# Reading an antibody interface on FliL, mutation by mutation

The starting design was an antibody Fv modelled against the flagellar protein FliL from Gammaproteobacteria. All structures and binding effects here, however believable, are only predictions.

Target: MKIPFILLLALLSTTSVKAADYAYFGFEPSIVTNYVAVKKKMGYVRLTVELMIEDSSNYDVVEHHSPLLRDAIIDIIGQQPEAKVRSINGRHEIQRLCEERVKQLLEQETGKPLIKKLLFTQWLDN

Starting Fv: VH: QVQLVQSGAEVKKPGSSVKVSCKASGYTIISNLIHWVRQAPGQGLEWIGYINPLTGDTEYNQKFKDKATITADESTNTAYMELSSLRSEDTAVYYCARYNFYLSYWGQGTLVTVSS VL: DIQMTQSPSTLSASVGDRVTITCSASSSIEFLHWYQQKPGKAPKLLIYTAEVLKSGVPARFSGSGSGTEFTLTISSLQPDDFATYYCHQSDDDPLTFGQGTKVEVK

Here is the predicted structure of the unmutated complex.
Amino acid sequence: MKIPFILLLALLSTTSVKAADYAYFGFEPSIVTNYVAVKKKMGYVRLTVELMIEDSSNYDVVEHHSPLLRDAIIDIIGQQPEAKVRSINGRHEIQRLCEERVKQLLEQETGKPLIKKLLFTQWLDN
Amino acid sequence: QVQLVQSGAEVKKPGSSVKVSCKASGYTIISNLIHWVRQAPGQGLEWIGYINPLTGDTEYNQKFKDKATITADESTNTAYMELSSLRSEDTAVYYCARYNFYLSYWGQGTLVTVSS
Amino acid sequence: DIQMTQSPSTLSASVGDRVTITCSASSSIEFLHWYQQKPGKAPKLLIYTAEVLKSGVPARFSGSGSGTEFTLTISSLQPDDFATYYCHQSDDDPLTFGQGTKVEVK
């Protein structure tokens, strides 16, 4: 008589738990932009950026807004001093600035930030 | 929000000089290069040069190297271009533009007319 | 100097037409941009790095090409598109423009 009660509790505890369902949006082509160089007439950086989308059903919405998001990333990096662009800590700070701005823009356009993270997956400065 | 506002039209005599201003608002001028481009009446666009307002470094199209002098003043958030020894062929609309990999923010243009 | 040559110099078209403008560089370039200019106005950026559409530019505009040959396409011409178009390279000083292509009503 003990097994039926345990089985019934197990059935009652099988509420559906929605698993995290991330999707990744990559900007194509990669982003090329300038930065504020102290010694050079122009400094360039080429980077690969991916957005971790919190719910994969939002992929098309994020893709739809991607020109706005790319333009914002270019604008942020283009205003950065060379010292930040060339340092590990500076690059982490730039990544946070870009992530915060992308979330803000998506929230303004859609009512929700839609992404969890913005990732720099390749960074080549010249 | 980012805006470049240029000084007004100028009528000048040959041999004189003119200084065109380009005041930035909505951002700090030292964050980006400022380029200057001209357009003679009925003609295409022609690149003059740029300044890095942070360092004062400039680069000029060789055609304009002895004609144009580009400067910037951080305290007034303004870039300038001076044209010297004006000739009738210097008659054109002169644009300043903010460079952020491309020229996305342009001033409204300043017509400089050189006539006797 | 990198010379930028556009073709055609003038193009007559009707609303709804597919319009194609070409730009040739005298040497291989990577950073090719397209601008639109209307009379009395400053140029407006449409496309940068040959193929990337600037935010707020209608999807009927597209760019393609690499190396020395580049193309701007308007898939279905609208009344707002009658203007002059310039290609521009930012690979090497002096930063040269094409001579322009005037798209005018037929």
């Amino acid at each position: 008589m003990k097994i039926p009660f345990i089985l019934l509790l197990a059935l009652l505890s099988t509420t559906s738990v929605k698993a995290a369902d991330y999707a990744y949006f990559g900007f194509e082509p990669s982003i090329v932009t300038n930065y504020v160089a102290v010694k050079k007439k122009m400094g360039y950086v080429r980077l690969t950026v991916e957005l971790m989308i919190e719910d994969s059903s939002n992929y098309d919405v994020v893709e739809h807004h991607s020109p706005l998001l790319r333009d914002a990333i270019i604008d942020i990096i283009g205003q950065q001093p060379e010292a930040k662009v060339r340092s590990i800590n500076g690059r982490h700070e730039i990544q946070r600035l870009c992530e915060e701005r992308v979330k803000q823009l998506l929230e303004q356009e859609t009512g929700k930030p839609l992404i969890k993270k913005l990732l720099f997956t390749q960074w080549l400065d010249n | 929000q980012v805006q470049l506002v240029q000084s007004g039209a100028e009528v000048k005599k040959p041999g004189s000089s003119v200084k065109v201003s380009c005041k930035a608002s909505g951002y700090t001028i030292i964050s980006n290069l400022i380029h200057w481009v001209r357009q003679a009446p009925g003609q295409g666009l022609e690149w003059i040069g740029y300044i890095n307002p942070l360092t004062g470094d400039t680069e000029y199209n060789q055609k304009f190297k002895d004609k144009a002098t580009i400067t910037a003043d951080e305290s007034t958030n303004t870039a300038y271009m001076e044209l010297s020894s004006l000739r009738s062929e210097d008659t054109a609309v002169y644009y300043c533009a903010r460079y952020n990999f491309y020229l996305s923010y342009w001033g409204q243009g300043t017509l400089v007319t050189v006539s006797s | 100097d990198i010379q930028m040559t556009q073709s055609p110099s003038t193009l007559s078209a009707s609303v709804g037409d597919r319009v194609t403008i070409t730009c040739s560089a005298s040497s291989s370039i990577e950073f090719l941009h397209w601008y639109q200019q209307k009379p009395g106005k400053a140029p407006k950026l449409l496309i940068y790095t040959a193929e990337v559409l600037k935010s707020g530019v209608p999807a009927r505009f597209s760019g393609s090409g690499s190396g020395t040959e580049f193309t701007l396409t308007i898939s279905s011409l609208q009344p707002d598109d009658f203007a002059t178009y310039y290609c521009h390279q930012s690979d090497d000083d002096p930063l040269t423009f094409g001579q322009g292509t005037k798209v005018e009503v037929k």

Numbering runs sequentially along each chain. H: and L: mark the binder's heavy and light chains, and unprefixed residues belong to FliL.

CDR-H3 sat between the target's strand residues V32 to N34 and the helix carrying D75. CDR-H2 lay along the loop from V36 to M42, while CDR-L2 and the neighbouring L:Y48 met the helix around R70 and D71. Each mutant was built on the running best and compared with it.

## The light-chain flank and CDR-H3

L:V52A underperformed in silico. Valine had rested against P29 and R70, and the mutant could not be placed reliably. Alanine is probably too short to cover the proline ring and the aliphatic part of the arginine.

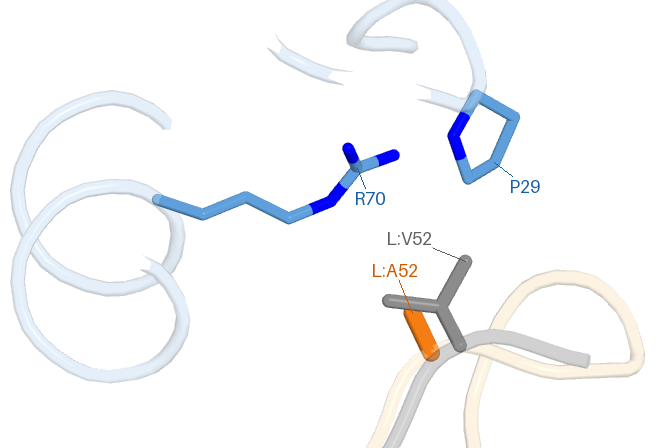
L:V52A beside target P29 and R70, with the old side chain gray, the new one orange and target residues blue. Dashes in these pictures mark polar contacts in a single prediction; the description keeps to bonds found in a majority of the models.

H:N100D/H:F101E/H:Y102F was predicted to destabilize the complex severely, and its position on FliL became uncertain. H:F101 had covered V32, T33 and Y44 and made a backbone hydrogen bond to N34, whereas the other two residues only grazed the target. New negative charges against a partly hydrophobic patch and near D75 are plausible culprits, though their effects cannot be separated.

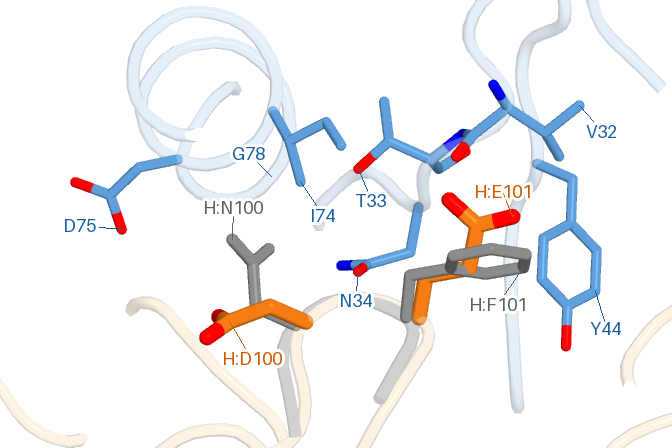
H:F101E and H:N100D, laid onto the earlier design's pose, near target V32, T33, N34, Y44 and D75.

With L:E30W, predicted affinity fell. The glutamate had formed a salt bridge with R46, which tryptophan cannot do. No dependable binding geometry emerged to suggest that the ring offered anything in return.

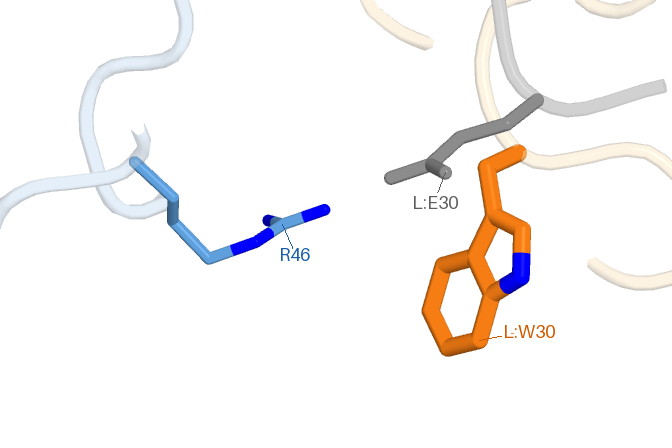
L:E30W next to target R46.

H:R98W was predicted to be strongly deleterious. Arginine had paired with D75, and the mutant's placement was unresolved. Losing that charge partner, perhaps compounded by a rigid ring at the base of CDR-H3, is the likely cause.

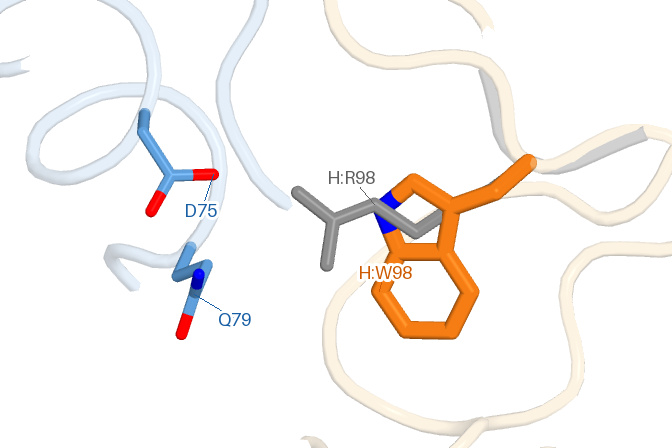
H:R98W, laid onto the earlier design's pose, with target D75 and Q79.

The modelled interface deteriorated sharply with H:E59Q/H:N100F/L:S55N, leaving no trustworthy arrangement. H:E59 had lacked a consistent partner, H:N100 had sat loosely between strand and helix, and L:S55 had touched P67 and bonded to D71 through its backbone. Extra bulk at either of the last two sites could have caused crowding.

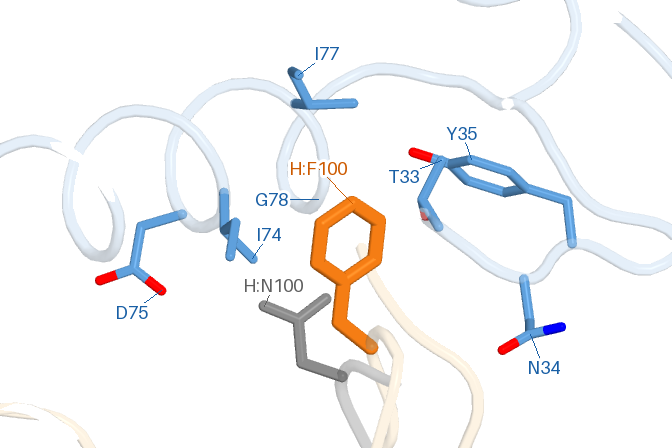
H:N100F among target T33, N34, I74, D75 and G78.

## CDR-H1 and the centre of the interface

H:N32F was predicted to stabilize the complex greatly and became the running best. Asparagine had only brushed G78 and Q79, but phenylalanine lay against both and reached N34. Glycine leaves an open spot on a helix, which a flat ring can plausibly cover. CDR-H2 also gained contacts with V38, K39 and M42, although the hydrogen bonds from H:Y99 to Y44 and from H:F101 to N34 disappeared.

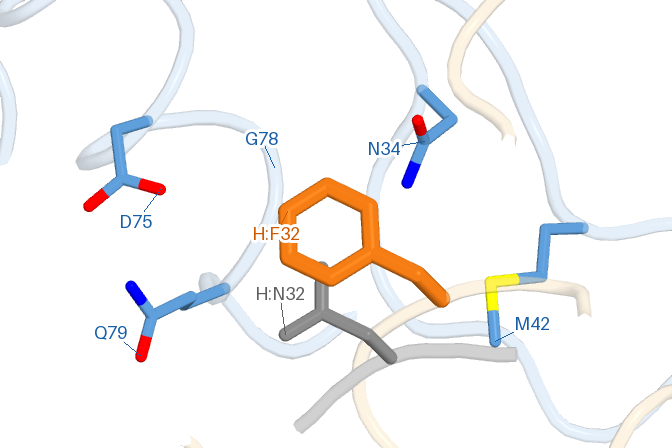
H:N32F with target N34, G78 and Q79.

Predicted affinity dropped steeply for H:D57G/H:Y99W/L:Y48M, which could not be positioned with confidence. H:D57 had touched K40, H:Y99 had skimmed N34, and L:Y48 had leaned on R70 and I74 while hydrogen bonding to R70 and D71. Methionine lacks the ring and hydroxyl behind those contacts, but the added glycine or the larger tryptophan may also have mattered.

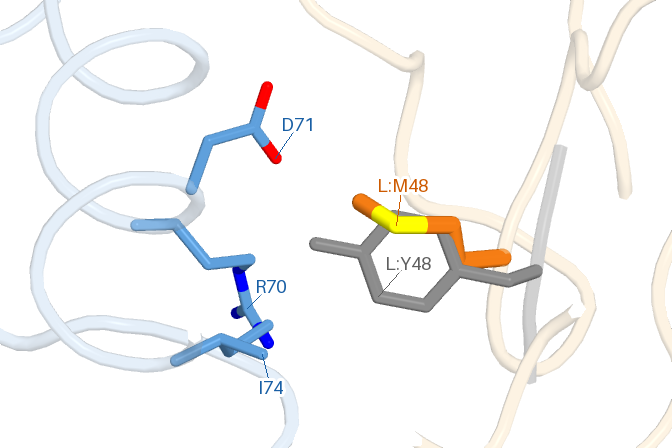
L:Y48M facing target R70, D71 and I74.

H:Y99F outperformed the running best in silico and was carried forward. Both rings made only glancing contact with N34. H:N100 settled against N34, while H:T55 lost contact with K39. With the bond to Y44 already gone, the tyrosine hydroxyl may have been dispensable, though the contacts do not clearly explain the gain.

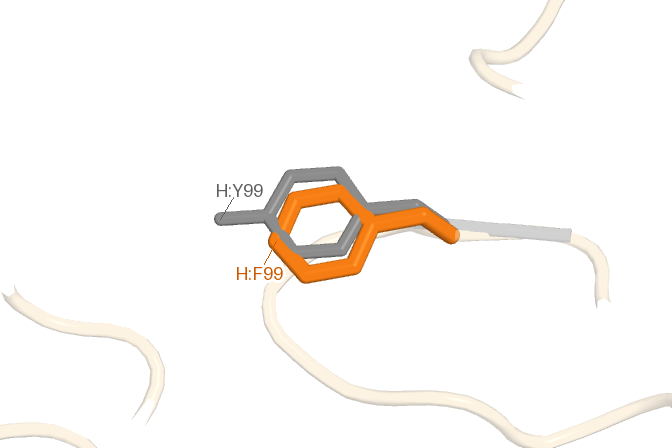
H:Y99F, with no target residue close enough to draw.

The modelled interface improved with H:L33M/H:F101I/H:L103F, and all three mutations were kept. Methionine preserved the leucine's contacts with K41 and M42, and H:103 stayed without a regular target partner. Isoleucine held V32, T33 and Y44, added N34 and restored the backbone bond to it. Elsewhere, H:N52 bonded to the A37 backbone, H:T55 regained K39 and L:F31 reached Y44, while H:F32 lost N34 and L:Y48 lost its bond to R70. This mutant alone could not apportion the credit.

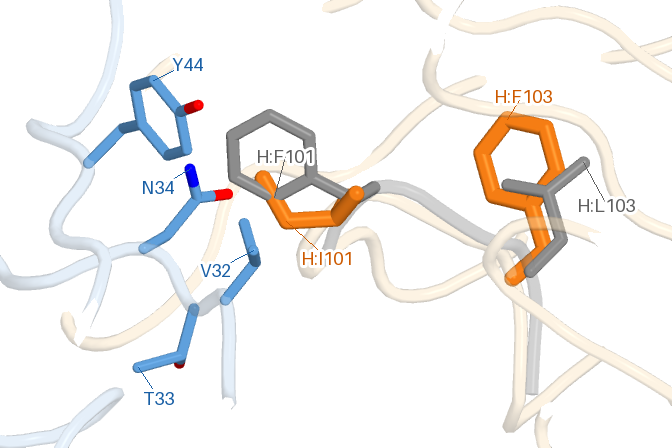
H:F101I and H:L103F, shown with target V32, T33, N34 and Y44.

H:F32W was predicted to be deleterious. Tryptophan kept G78 and Q79 and extended to D75, yet H:I101 lost both its packing and its backbone bond with N34. The larger ring may have nudged CDR-H3 off the strand, so extra reach was no benefit.

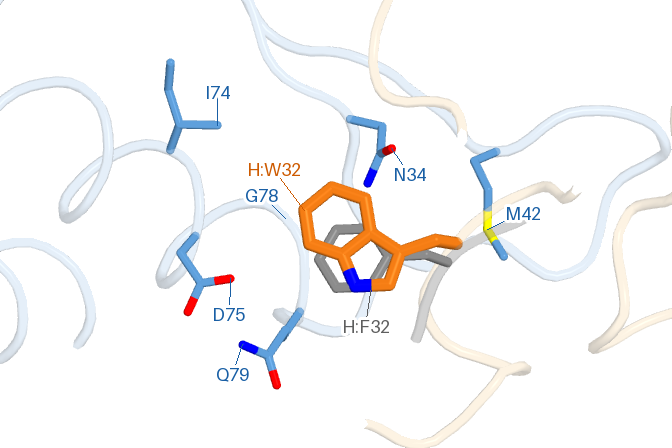
H:F32W near target N34, D75, G78 and Q79.

## Around the CDR1 loops and the target strand

L:I29V was predicted to be neutral and was not retained. Neither side chain engaged FliL consistently, so removing one carbon presumably changed little at the interface.

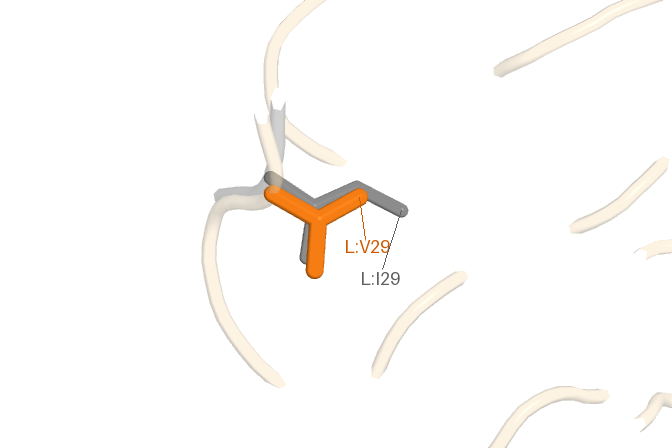
L:I29V, with no target residue near enough to be shown.

H:F32Y/L:K54A/L:D93E underperformed by a wide margin in silico. Tyrosine still covered G78 and Q79, and glutamate preserved the salt bridge to K41. Alanine, however, gave up the lysine's packing and salt bridge with D71 and merely grazed P67. That is the most visible loss, though it was not tested alone.

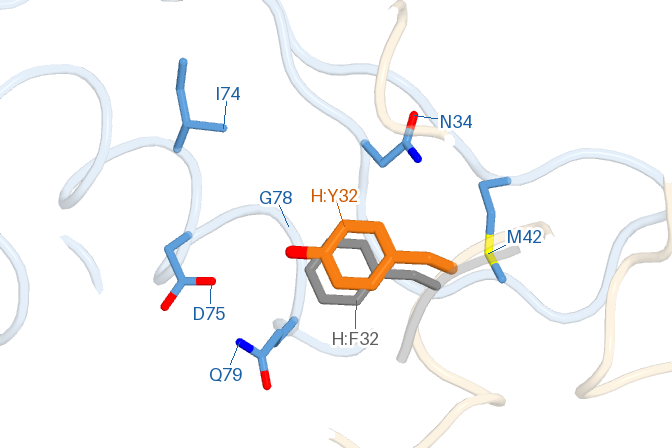
H:F32Y near target N34, G78 and Q79.

Predicted affinity was essentially unchanged by H:S31N, so the serine stayed. Asparagine kept the contact with Q79, added a hydrogen bond to it and touched V36. A new polar bond may only repay the cost of displacing water.

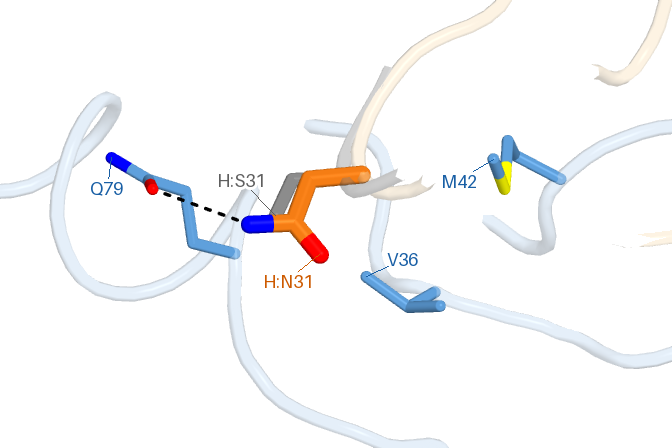
H:S31N alongside target V36, M42 and Q79.

The reversion H:I101F was predicted to destabilize the complex. Phenylalanine covered V32, T33 and Y44 but lost the packing and backbone bond at N34. The H:N52 bond to A37 and the L:F31 contact with Y44 went too, while H:F32 regained N34 and L:Y48 bonded to R70 again. This isolated a preference for isoleucine in this background, probably because its smaller side chain lets the backbone approach the strand.

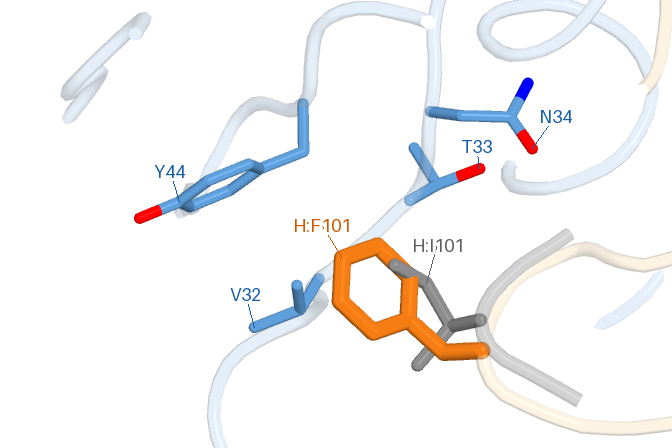
H:I101F against target V32, T33, N34 and Y44.

## The helix face and CDR-H2

With H:L54R/L:Y48R/L:V52Q, the modelled interface deteriorated greatly. H:R54 touched V36 instead of V38, and H:T55 lost K39. L:Q52 kept P29 and R70 and added a hydrogen bond to the latter. L:R48 formed a salt bridge with D71, but lost I74 and put a positive charge beside R70. Repulsion and poorer hydrophobic coverage may have outweighed the new polar bonds.

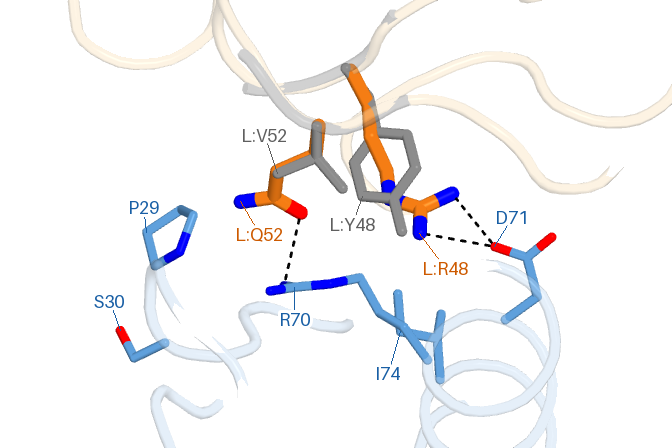
L:Y48R and L:V52Q near target P29, R70, D71 and I74.

H:Y50W/H:N100Y/L:F31V was predicted to be highly deleterious and yielded no reliable placement. H:Y50 had lain against K41, and L:F31 against V32 and Y44. H:N100 was by then hydrogen bonded to T33 and the N34 backbone, bonds that a bulky tyrosine would struggle to reproduce. Every mutant replacing this asparagine fared much worse, but each carried other mutations.

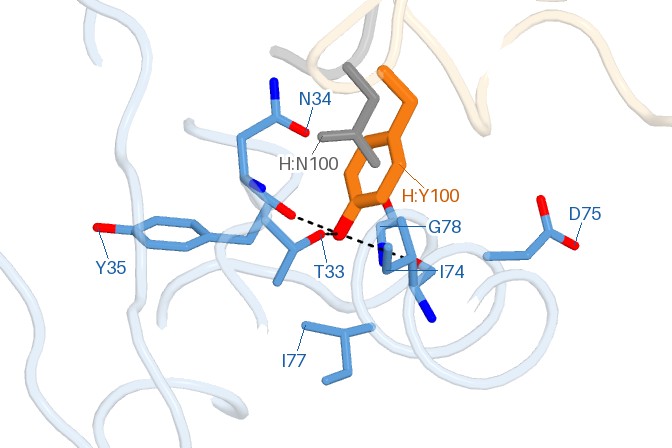
H:N100Y among target T33, N34, I74, D75 and G78.

Predicted affinity fell with H:F32Y/H:D57S/L:Y48F. H:Y32 kept G78 and Q79 and reached N34, and H:S57 still touched K40. L:F48 retained R70 and I74 but had no hydroxyl for D71. The backbone bond from L:S55 to D71 also vanished, as did the H:I101 contacts with N34. Weaker anchoring at either target residue could explain the result.

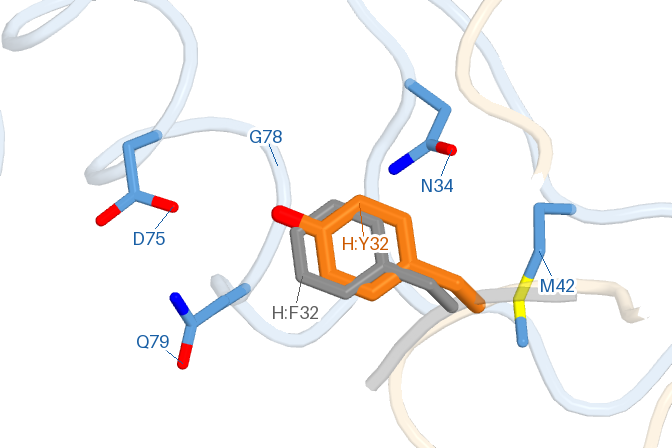
H:F32Y with target N34, D75, G78 and Q79.

## What FliL wants from a binder

The best design carried H:N32F/H:L33M/H:Y99F/H:F101I/H:L103F. It far outperformed the start in silico, and its interface was modelled with confidence.

Best design: VH: QVQLVQSGAEVKKPGSSVKVSCKASGYTIISFMIHWVRQAPGQGLEWIGYINPLTGDTEYNQKFKDKATITADESTNTAYMELSSLRSEDTAVYYCARFNIYFSYWGQGTLVTVSS VL: DIQMTQSPSTLSASVGDRVTITCSASSSIEFLHWYQQKPGKAPKLLIYTAEVLKSGVPARFSGSGSGTEFTLTISSLQPDDFATYYCHQSDDDPLTFGQGTKVEVK

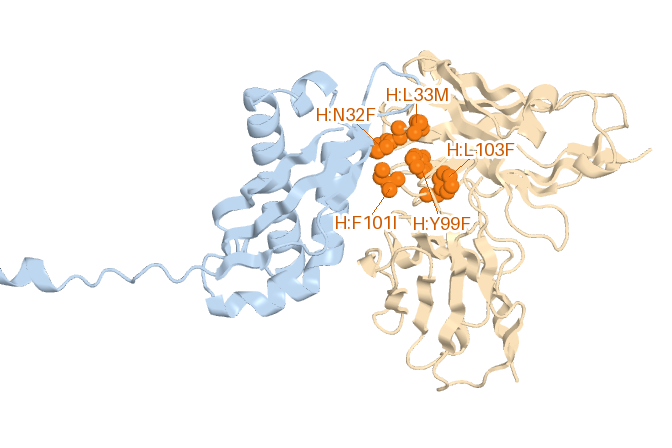
The whole final complex, with FliL pale blue, the binder pale orange and the side chains that differ from the start as orange spheres.

At the centre, the predictions favor phenylalanine at H:32 over G78 and Q79, and isoleucine at H:101 against V32, T33, N34 and Y44. They also prefer phenylalanine to tyrosine at H:99. Less directly, they support a small polar asparagine at H:100 to bond with the strand.

Around that centre, they favor complementary charges. Single mutations support H:R98 opposite D75 and L:E30 opposite R46, while the case for L:K54 opposite D71 rests on a combined mutant. The final model also paired L:D93 with K41 and H:E59 with K40. Valine at L:52 suited P29 and R70, and tyrosine at L:48 appeared useful for covering I74 while bonding to D71.

The predictions argue against oversized rings at H:32 and H:101, shrinking L:V52, and trading salt bridges for bulk. More tentatively, they warn against acidic residues at H:100 and H:101 and a positive charge beside R70. An added contact is a poor bargain if it loosens the hold on N34 or D71.